# Substitutions in an antibody Fv against a biotinyl-binding domain

The target was the biotinyl-binding domain of pyruvate carboxylase subunit B from Methanothermobacter thermautotrophicus.

Target sequence: PEPVDVEGAVKSTMQGMVVKLKVSEGDQVNAGDVVAVVEAMKMENDIQTPHGGVVEKIYTAEGEKVETGDIIMVIK

Starting Fv: VH: QVQLQQSGPRLVRPSQTLSLTCAISGDSSSISNYLVNWIRQSPSRGLEWLGYTYYKSSWKNDYAVSVKSRITVNPDTSRNQFTLQLNSVTPEDTALYYCARIDVGEMKEYWGQGTLVTVSS VL: QSALTQPASVSGSPGQSITISCTGTSSNDLSRNRVSWYQQHPDKAPKVLLYYDDSRASGVSSRFSGSKSGNTASLTISGLQAEDQADYHCSSYSSSTPEVFGGGTKLTVL

This is the structural model for those sequences.
């Protein structure tokens, strides 16, 4: 189950599959950093965080299917 | 509504170059939000993937190994169209050729009507 | 020789359910690849039905569903209707393998 709209959420903008997670829980990131790669419709797409902060929790795994709006991770 | 209109000659002689144009109309989506998929279909080979054409910082092409030495796709961004050329054709290149647009943000593909190309003397 | 194996034909009566199989190989192992399904009526371009094994494309009826177990994927059509009579193709790919297609299955609605 996905969390309700939480501050610091990085959400998928597309249906697809997570092919790479570029950060781990505890990592420091800046706004605009690429934190995941989602394959959608045969293309790889970078997922950038809109937030700076520390990766609090990752809700997905490489190889997992995601829907538009699914939370990939939370950064606070 | 997005439409793909294909054009090109229907008969090509062996050793010549097959040339097909695919024109996309019907919306103004960013070129980075979709890819063009190239596929052909014949009774003997079924559906066969030929390549992807997409934009990431510049236009990119990924071609199937079976045709990579003979195929080129040239995008024309100003006319929102793409021209596929296949060199040195043989009768084995006879097929119904398709272009298709695959939108990244939707589970949707838009296919051209197909162009039947016969390679013979 | 198609990289993916499908039965040449299947048939069913209106209202029934039918299933079309698609089996990979060691080099096109469906347990590791993404599977798509296409419907193709005579003289028409293919229309995508499913992506990612079981995710329906936009506007596709819930009568079409997919599943995958090991190296075999399946398309199930429930509530069979006359307009479902068509050829059905499976395909697979991954970020490291090119797209390949099955040989197609002709569905006849009796």
């Amino acid at each position: 189950p996905e969390p309700v709209d939480v501050e610091g959420a990085v959400k998928s903008t597309m249906q697809g599959m997570v092919v790479k997670l570029k950060v781990s829980e505890g990592d420091q990131v800046n706004a605009g950093d690429v934190v995941a790669v989602v394959e959608a419709m045969k293309m790889e797409n970078d997922i950038q965080t809109p937030h700076g902060g520390v990766v609090e929790k990752i809700y997905t795994a490489e190889g997992e299917k995601v829907e538009t709006g699914d939370i990939i991770m939370v950064i606070k | 509504q997005v439409q793909l209109q294909q054009s090109g000659p229907r008969l090509v002689r062996p050793s010549q170059t097959l040339s097909l144009t695919c024109a996309i109309s019907g919306d103004s989506s960013s070129i980075s939000n979709y890819l063009v998929n190239w596929i052909r279909q014949s009774p003997s080979r079924g559906l066969e993937w030929l390549g992807y054409t997409y934009y990431k910082s510049s236009w990119k092409n990924d071609y199937a190994v079976s045709v990579k030495s003979r195929i080129t796709v040239n995008p024309d961004t100003s006319r929102n169209q793409f021209t596929l050329q296949l060199n040195s054709v043989t009768p084995e290149d006879t097929a119904l050729y398709y272009c298709a647009r695959i939108d990244v943000g939707e589970m949707k593909e838009y296919w051209g009507q197909g162009t039947l190309v016969t390679v013979s003397s | 020789q198609s990289a993916l194996t499908q039965p040449a034909s299947v048939s069913g009566s209106p209202g029934q359910s039918i299933t079309i199989s698609c089996t990979g190989t060691s080099s096109n192992d469906l347990s590791r690849n993404r599977v798509s399904w296409y419907q193709q009526h005579p003289d028409k371009a293919p229309k995508v039905l499913l992506y990612y094994d079981d995710s329906r494309a936009s506007g596709v009826s819930s009568r079409f569903s997919g599943s995958k177990s090991g190296n075999t994927a399946s398309l199930t059509i429930s509530g069979l209707q006359a307009e479902d009579q068509a050829d059905y193709h499976c395909s697979s790919y991954s970020s490291s393998t090119p797209e390949v297609f099955g040989g197609g299955t002709k569905l006849t609605v009796l």

H: and L: mark the binder's heavy and light chains, and unprefixed residues belong to the target. Numbering runs sequentially along each chain. All structures and binding changes were predicted by computation, and none was confirmed by measurement.

## The site

The site centred on a loop, Met41 and Lys42, between strands carrying Glu39 and Ala40 on one side and Met43 to Asn45 on the other. Met14 to Met17 and Lys65 lay alongside.

In the starting model, Lys42 formed salt bridges with H:Glu109 and L:Glu99 and rested against L:Tyr93. H:Ile102 covered Met41, while H:Leu35 and H:Val104 met Met43. L:Arg34 paired with Glu39, and L:Asp54 with Lys65.

Each mutant was built on and compared with the best design so far, called the reference.

## L:Y52F

With L:Y52F, the binder was predicted to grip the target about as well as before. In CDR-L2, the tyrosine had lain against Gly16 and Met17 and hydrogen-bonded to the backbone of Glu39 and Met41. Phenylalanine, lacking the hydroxyl, lost those bonds but kept the packing and added contact with Lys65. The hydroxyl therefore seemed dispensable. The starting design remained the reference.

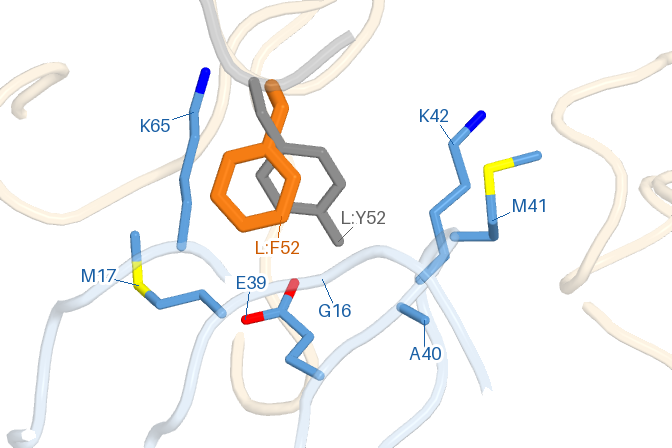
L:Y52F near Gly16, Met17, Glu39, Met41 and Lys65, with the old side chain gray, the new one orange and target residues blue. Dashes in these pictures mark polar contacts in a single prediction; the text counts only contacts that most of the models share.

## L:R34K/L:Y52L

Under L:R34K/L:Y52L, predicted affinity moved downward. L:Arg34 in CDR-L1 had touched Met17 as well as pairing with Glu39. Lysine kept the charge with less reach, and leucine removed the flat ring over Gly16. The mutant could not be placed reliably, so its contacts offered no explanation.

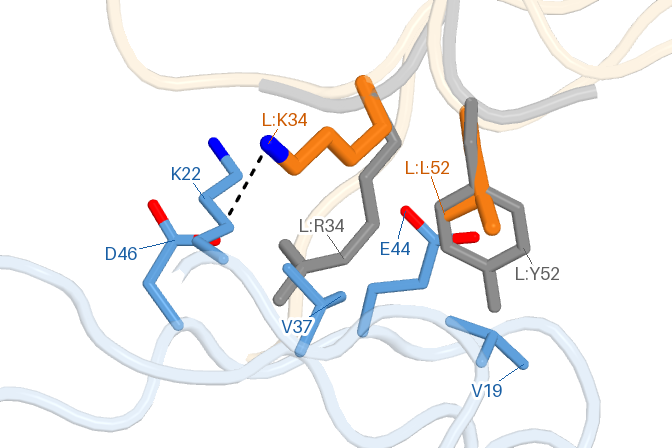
L:R34K/L:Y52L, with the old binder laid onto the new pose, near Val19, Lys22, Val37, Glu44 and Asp46.

## H:V104Q/L:R34L/L:Y52F

Modelling marked H:V104Q/L:R34L/L:Y52F as probably a better binder, and it became the reference. In CDR-H3, valine had simply touched Met43. Glutamine, longer and tipped with an amide, packed against Ala40 and Met43 and hydrogen-bonded to their backbone and to Asn45.

L:Leu34 gave up the Glu39 salt bridge and lay against Met17 and Lys65. L:Phe52 shifted toward Gln15 and Met41, and L:Asp53 replaced L:Asp54 as the charged partner of Lys65. L:Y52F had been neutral alone, but the other substitutions were not separated.

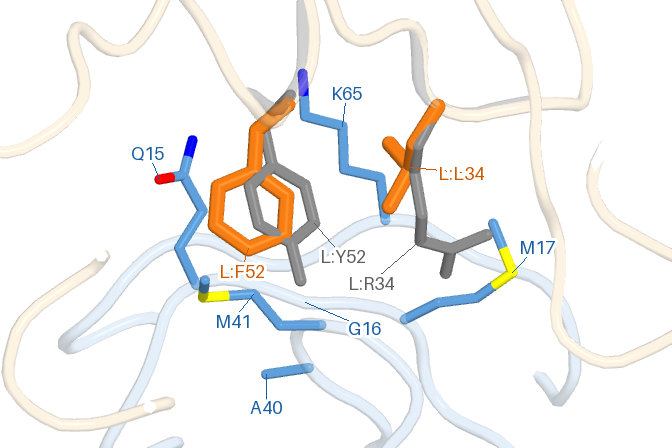
L:R34L/L:Y52F, with the old binder laid onto the new pose, near Gln15, Met17, Met41 and Lys65.

## H:Y34I/L:R32E/L:F52Y

The computed verdict on H:Y34I/L:R32E/L:F52Y was essentially unchanged binding, and the reference stayed. Before and after substitution, H:34 only grazed Met43 and L:32 only grazed Met17. The restored tyrosine bonded to the backbone of Gln15 and Met41, again without evident benefit. Such bonds may merely repay the cost of taking a hydroxyl out of water.

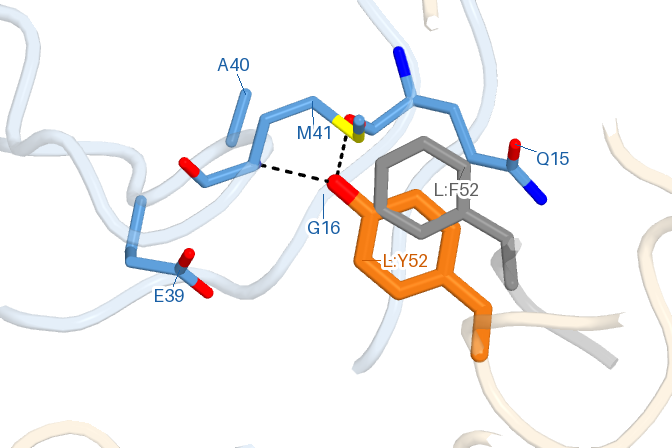
L:F52Y beside Gln15, Gly16 and Met41.

## L:D53E/L:Y93W

The predicted binding outlook for L:D53E/L:Y93W was strongly negative. L:Asp53 had paired with Lys65, and L:Tyr93 in CDR-L3 had rested against Glu39 and Lys42. Both replacements were chemically similar but larger, so crowding was possible, though no dependable pose emerged to show it.

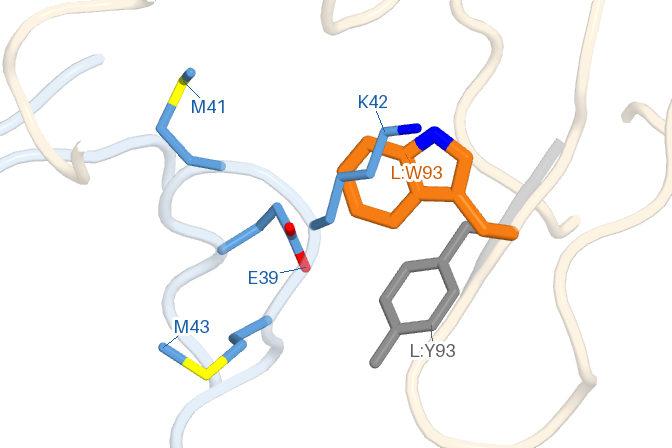
L:Y93W, with the old binder laid onto the new pose, near Glu39, Met41, Lys42 and Met43.

## H:D103G

Against the reference, H:D103G lost on predicted affinity. This CDR-H3 aspartate had only brushed Met41, and the mutant's placement was uncertain, so contacts did not explain the loss. Glycine allows more backbone freedom and may have loosened the loop carrying H:Ile102 and H:Gln104.

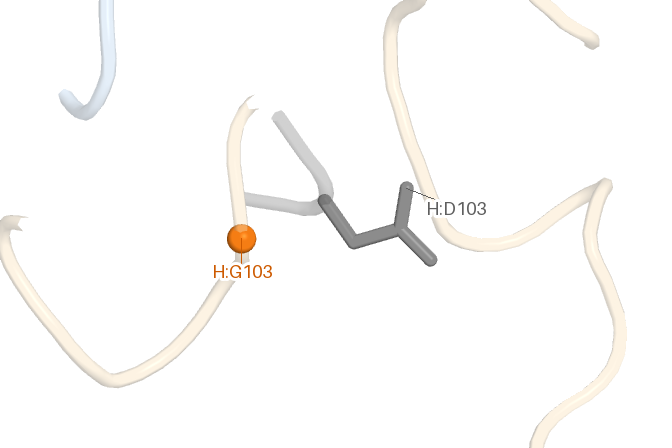
H:D103G, with no target residue close enough to be drawn.

## H:S29V/L:S94T

With H:S29V/L:S94T, the binder was predicted to grip better, and both substitutions were carried forward. H:29 in CDR-H1 made no lasting target contact in either form. In CDR-L3, serine had touched Met17, whereas threonine only skimmed Glu39.

Elsewhere, L:Phe52 traded Met41 for packing against Gly16 and Lys65, and H:Lys56 moved from Asp46 to Asn45. The new beta-branched side chains may have adjusted their loops, but direct contacts did not account for the gain.

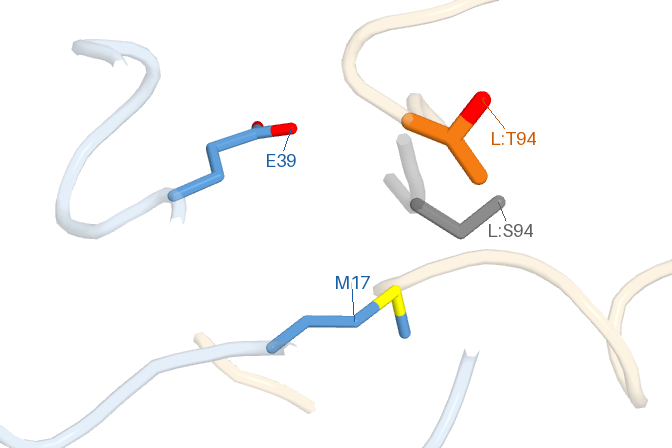
L:S94T near Met17 and Glu39.

## H:K56L/L:F52T

Under H:K56L/L:F52T, computed affinity fell. In CDR-H2, leucine could not keep the lysine's hydrogen bond to Asn45 and leaned on Glu44 instead. Where L:Phe52 had spanned Gln15, Gly16 and Lys65, the smaller threonine reached only Gly16. Either loss could have mattered.

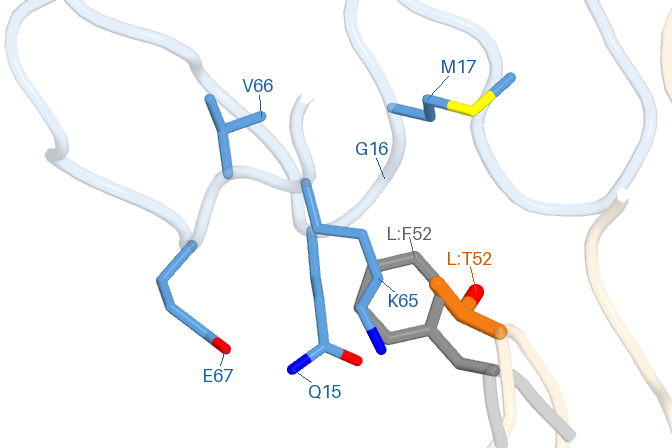
L:F52T near Gln15, Gly16, Met17 and Lys65.

## H:Q104V/L:F52Y

H:Q104V/L:F52Y was, by prediction, probably a far worse binder. Valine kept contact with Met43 but lost the glutamine's packing against Ala40 and its bonds to the Ala40 backbone and Asn45. Tyrosine added bonds to the backbone of Gln15 and Met41. The two rings had seemed interchangeable earlier, which cast suspicion on H:104, although that position was not changed alone.

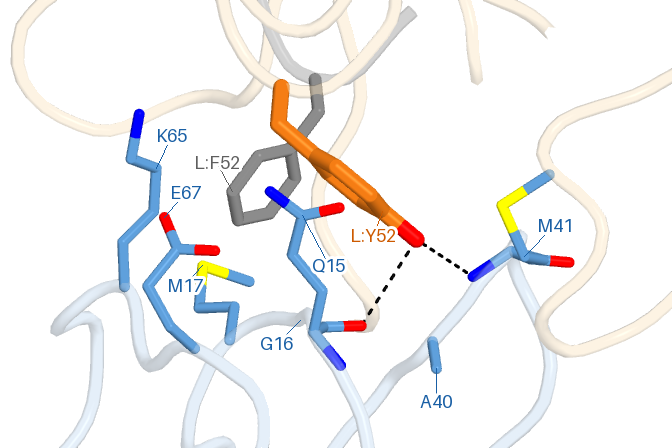
L:F52Y among Gln15, Gly16, Met41 and Lys65.

## L:D53Y

The verdict on L:D53Y was reduced binding in the model. Tyrosine still touched Lys65 but could not replace the aspartate's salt bridge, and L:Leu34 and L:Phe52 both lost their packing against that lysine. Lys65 appeared to prefer a charged partner here to a bulky ring.

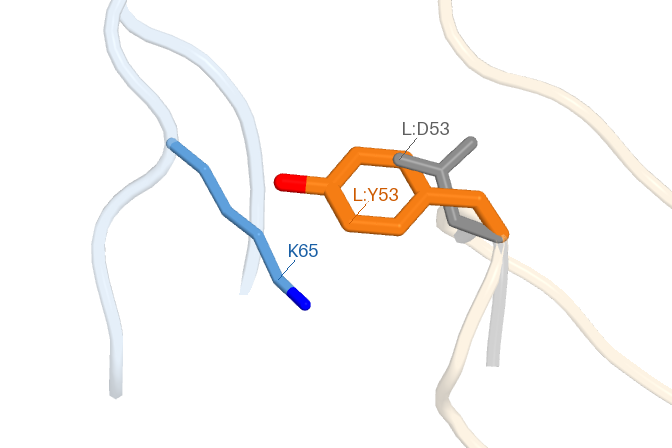
L:D53Y beside Lys65.

## H:N33M/L:D53Q

For H:N33M/L:D53Q, the computed binding outlook was likely negative. H:33 stayed at the fringe of Met43, while the neutral L:Gln53 lost the salt bridge and scarcely reached Lys65. This agreed with a role for charge at L:53, though the heavy-chain substitution might have contributed.

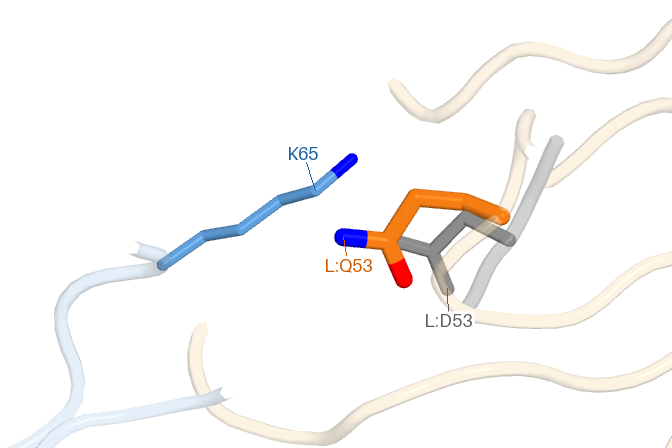
L:D53Q beside Lys65.

## L:L34E

Against the reference, L:L34E won slightly on predicted affinity and took its place. Leucine had lain against Met17 and Lys65. Glutamate gave up that packing and sat near Glu39, where like charges would ordinarily repel. The contacts did not explain this small gain.

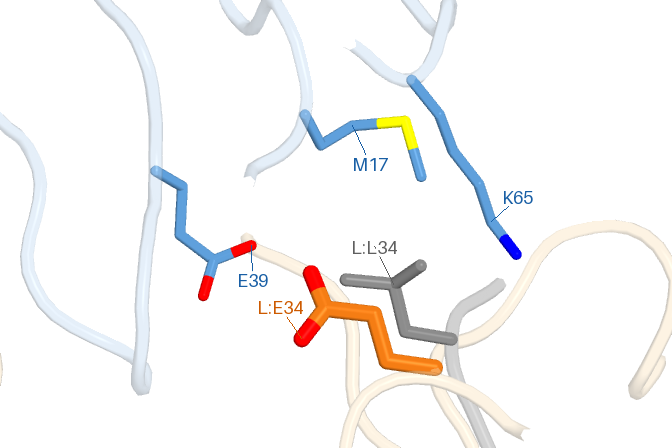
L:L34E near Met17, Glu39 and Lys65.

## H:Y54L

With H:Y54L, the binder was expected to grip far worse. The CDR-H2 tyrosine had both covered Met43 and hydrogen-bonded to the Glu44 backbone, and leucine kept only the Met43 contact. Nearby, H:Lys56 left Met43 and Asn45 for the Glu44 backbone. Hydrophobic contact alone thus seemed insufficient, and the ring, its hydroxyl or both probably held this strand.

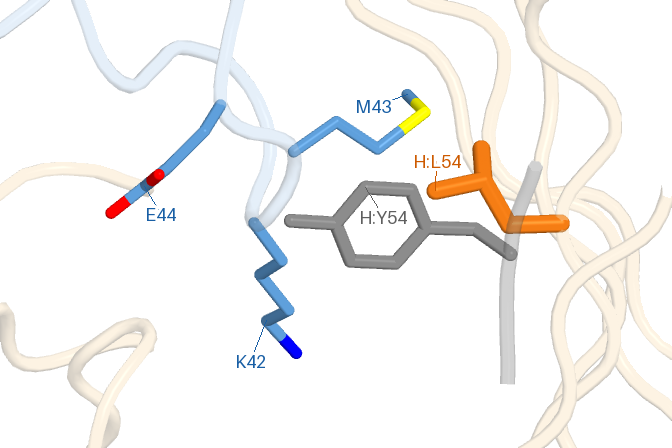
H:Y54L beside Lys42, Met43 and Glu44.

## H:I102Y/H:M107P/L:E34L

Under H:I102Y/H:M107P/L:E34L, predicted affinity hardly moved, and the reference was kept. In CDR-H3, tyrosine took over the isoleucine's contacts with Met41 and Lys42, and proline met Met41 as methionine had. L:Leu34 regained Met17 and Lys65. The surface around Met41 seemed to accept different shapes, unless opposing effects cancelled.

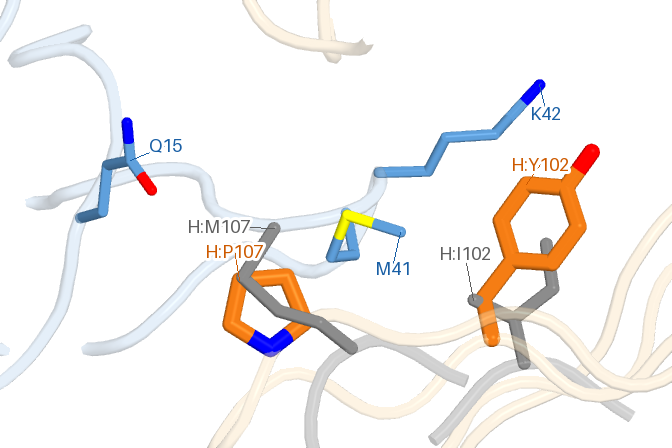
H:I102Y/H:M107P near Gln15, Met41 and Lys42.

## L:F52Y/L:S55N/L:E99A

Modelling marked L:F52Y/L:S55N/L:E99A as probably a much poorer binder. L:Phe52 and L:Ser55 had both engaged Gln15, the latter through a hydrogen bond, and L:Glu99 in CDR-L3 had paired with Lys42. Alanine could have left that enclosed lysine without a countercharge, but with no trustworthy pose and simultaneous changes, the cause stayed open.

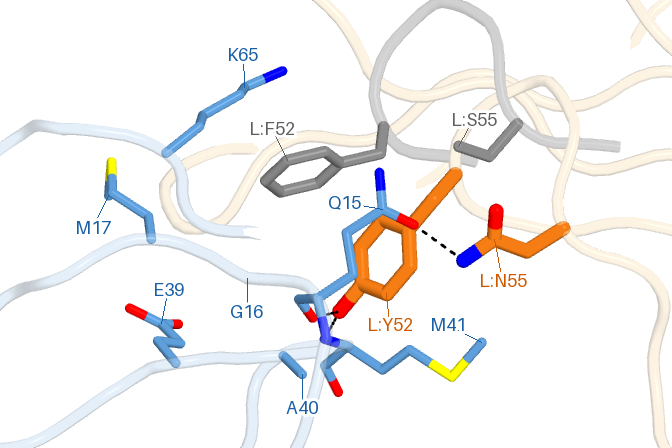
L:F52Y/L:S55N near Gln15, Gly16, Met41 and Lys65.

## H:Y52W/L:E34H/L:Y93E

The predicted verdict on H:Y52W/L:E34H/L:Y93E was greatly reduced binding. H:Tyr52 had made only glancing contact with Lys42, and L:Glu34 had sat near Glu39. At L:93, an acid replaced the ring lying against both target residues, possibly adding repulsion from Glu39. The new pose was too uncertain to single out a substitution.

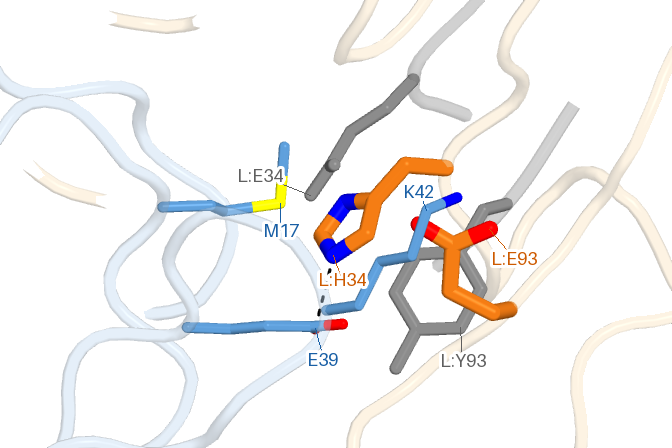
L:E34H/L:Y93E near Met17, Glu39 and Lys42.

## H:D103V/L:F52E/L:Y93A

The modelled binding outlook for H:D103V/L:F52E/L:Y93A was strongly negative. H:103 remained marginal to Met41. L:Glu52 bonded to the Met41 backbone but gave up the ring's packing against Gln15, Gly16 and Lys65, and L:Ala93 no longer held Glu39 or Lys42. H:Tyr54 also lost its bond to Glu44. Loss of aromatic surface was a plausible cause, though no substitution was isolated.

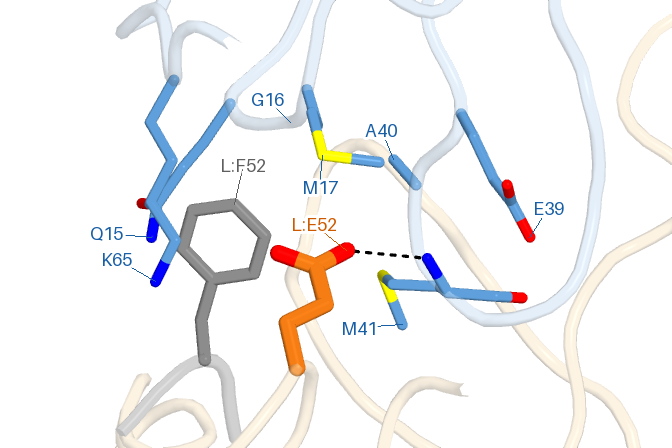
L:F52E near Gln15, Gly16, Met41 and Lys65.

## H:I102Y/L:N33L

Against the reference, H:I102Y/L:N33L tied on predicted affinity and was not kept. Tyrosine again preserved the contacts with Met41 and Lys42, and L:33 had no persistent contact in either form. H:102 apparently had room for a ring without profiting from it.

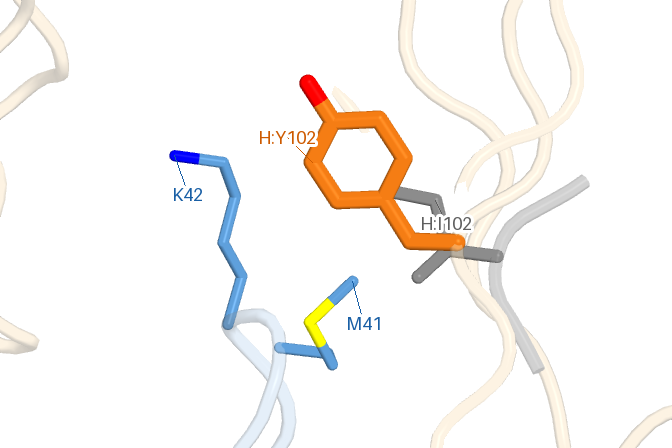
H:I102Y beside Met41 and Lys42.

## H:I31P/H:Q104V/L:E34R

With H:I31P/H:Q104V/L:E34R, the predicted grip was far weaker. H:Ile31 had stood clear of the target, although proline could have bent CDR-H1. Valine removed the amide that bonded to Ala40 and Asn45, and arginine reversed the charge near Glu39. No reliable pose was found, but the result echoed the earlier mutant containing H:Q104V.

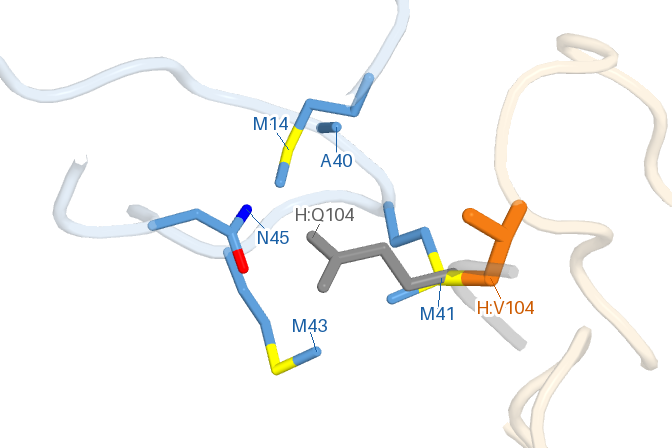
H:Q104V near Met14, Ala40, Met43 and Asn45.

## The final design

The best design was the reference established by L:L34E. It differed from the start by H:S29V/H:V104Q/L:R34E/L:Y52F/L:S94T and was predicted to bind far better, with moderate confidence in the modelled interface.

Final Fv: VH: QVQLQQSGPRLVRPSQTLSLTCAISGDSVSISNYLVNWIRQSPSRGLEWLGYTYYKSSWKNDYAVSVKSRITVNPDTSRNQFTLQLNSVTPEDTALYYCARIDQGEMKEYWGQGTLVTVSS VL: QSALTQPASVSGSPGQSITISCTGTSSNDLSRNEVSWYQQHPDKAPKVLLYFDDSRASGVSSRFSGSKSGNTASLTISGLQAEDQADYHCSSYTSSTPEVFGGGTKLTVL

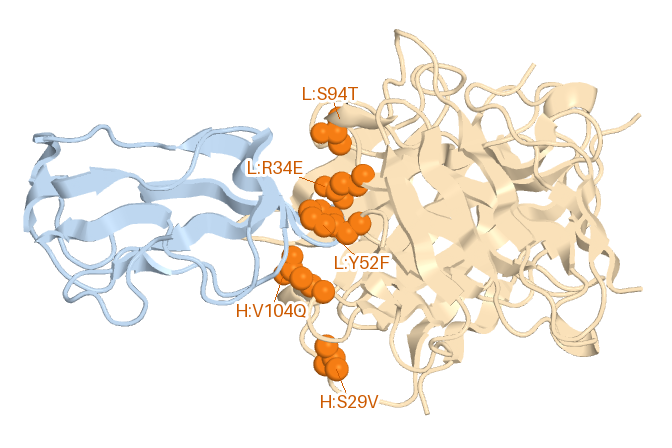
The whole final complex, with the target pale blue, the binder pale orange and side chains that differ from the start as orange spheres.

## What this target wants from a binder

Along Ala40 to Asn45, the predictions favored side chains that both packed and hydrogen-bonded. Tyrosine at H:54 had the clearest support, from a single substitution. Glutamine at H:104 and lysine at H:56 fitted the same pattern, although they were changed only in combinations.

Around Met41 and Lys42, the favored designs offered a largely nonpolar enclosure of H:Leu35, isoleucine or tyrosine at H:102, H:Met107, L:Tyr51 and L:Tyr93, with L:Glu99 supplying the countercharge. Over Gln15 and Gly16 they placed an aromatic ring at L:52, whose hydroxyl seemed optional. Aspartate was preferred at L:53 near Lys65, though its salt bridge was not among the final model's main contacts. H:Val29 with L:Thr94, and more weakly L:Glu34, were favored for unclear reasons.

The predictions argued against leucine at H:54, glycine at H:103 and tyrosine at L:53. With less certainty about the cause, they also disfavored every combination that restored valine at H:104, removed the ring at L:52, replaced L:Tyr93 or took the charge from L:99.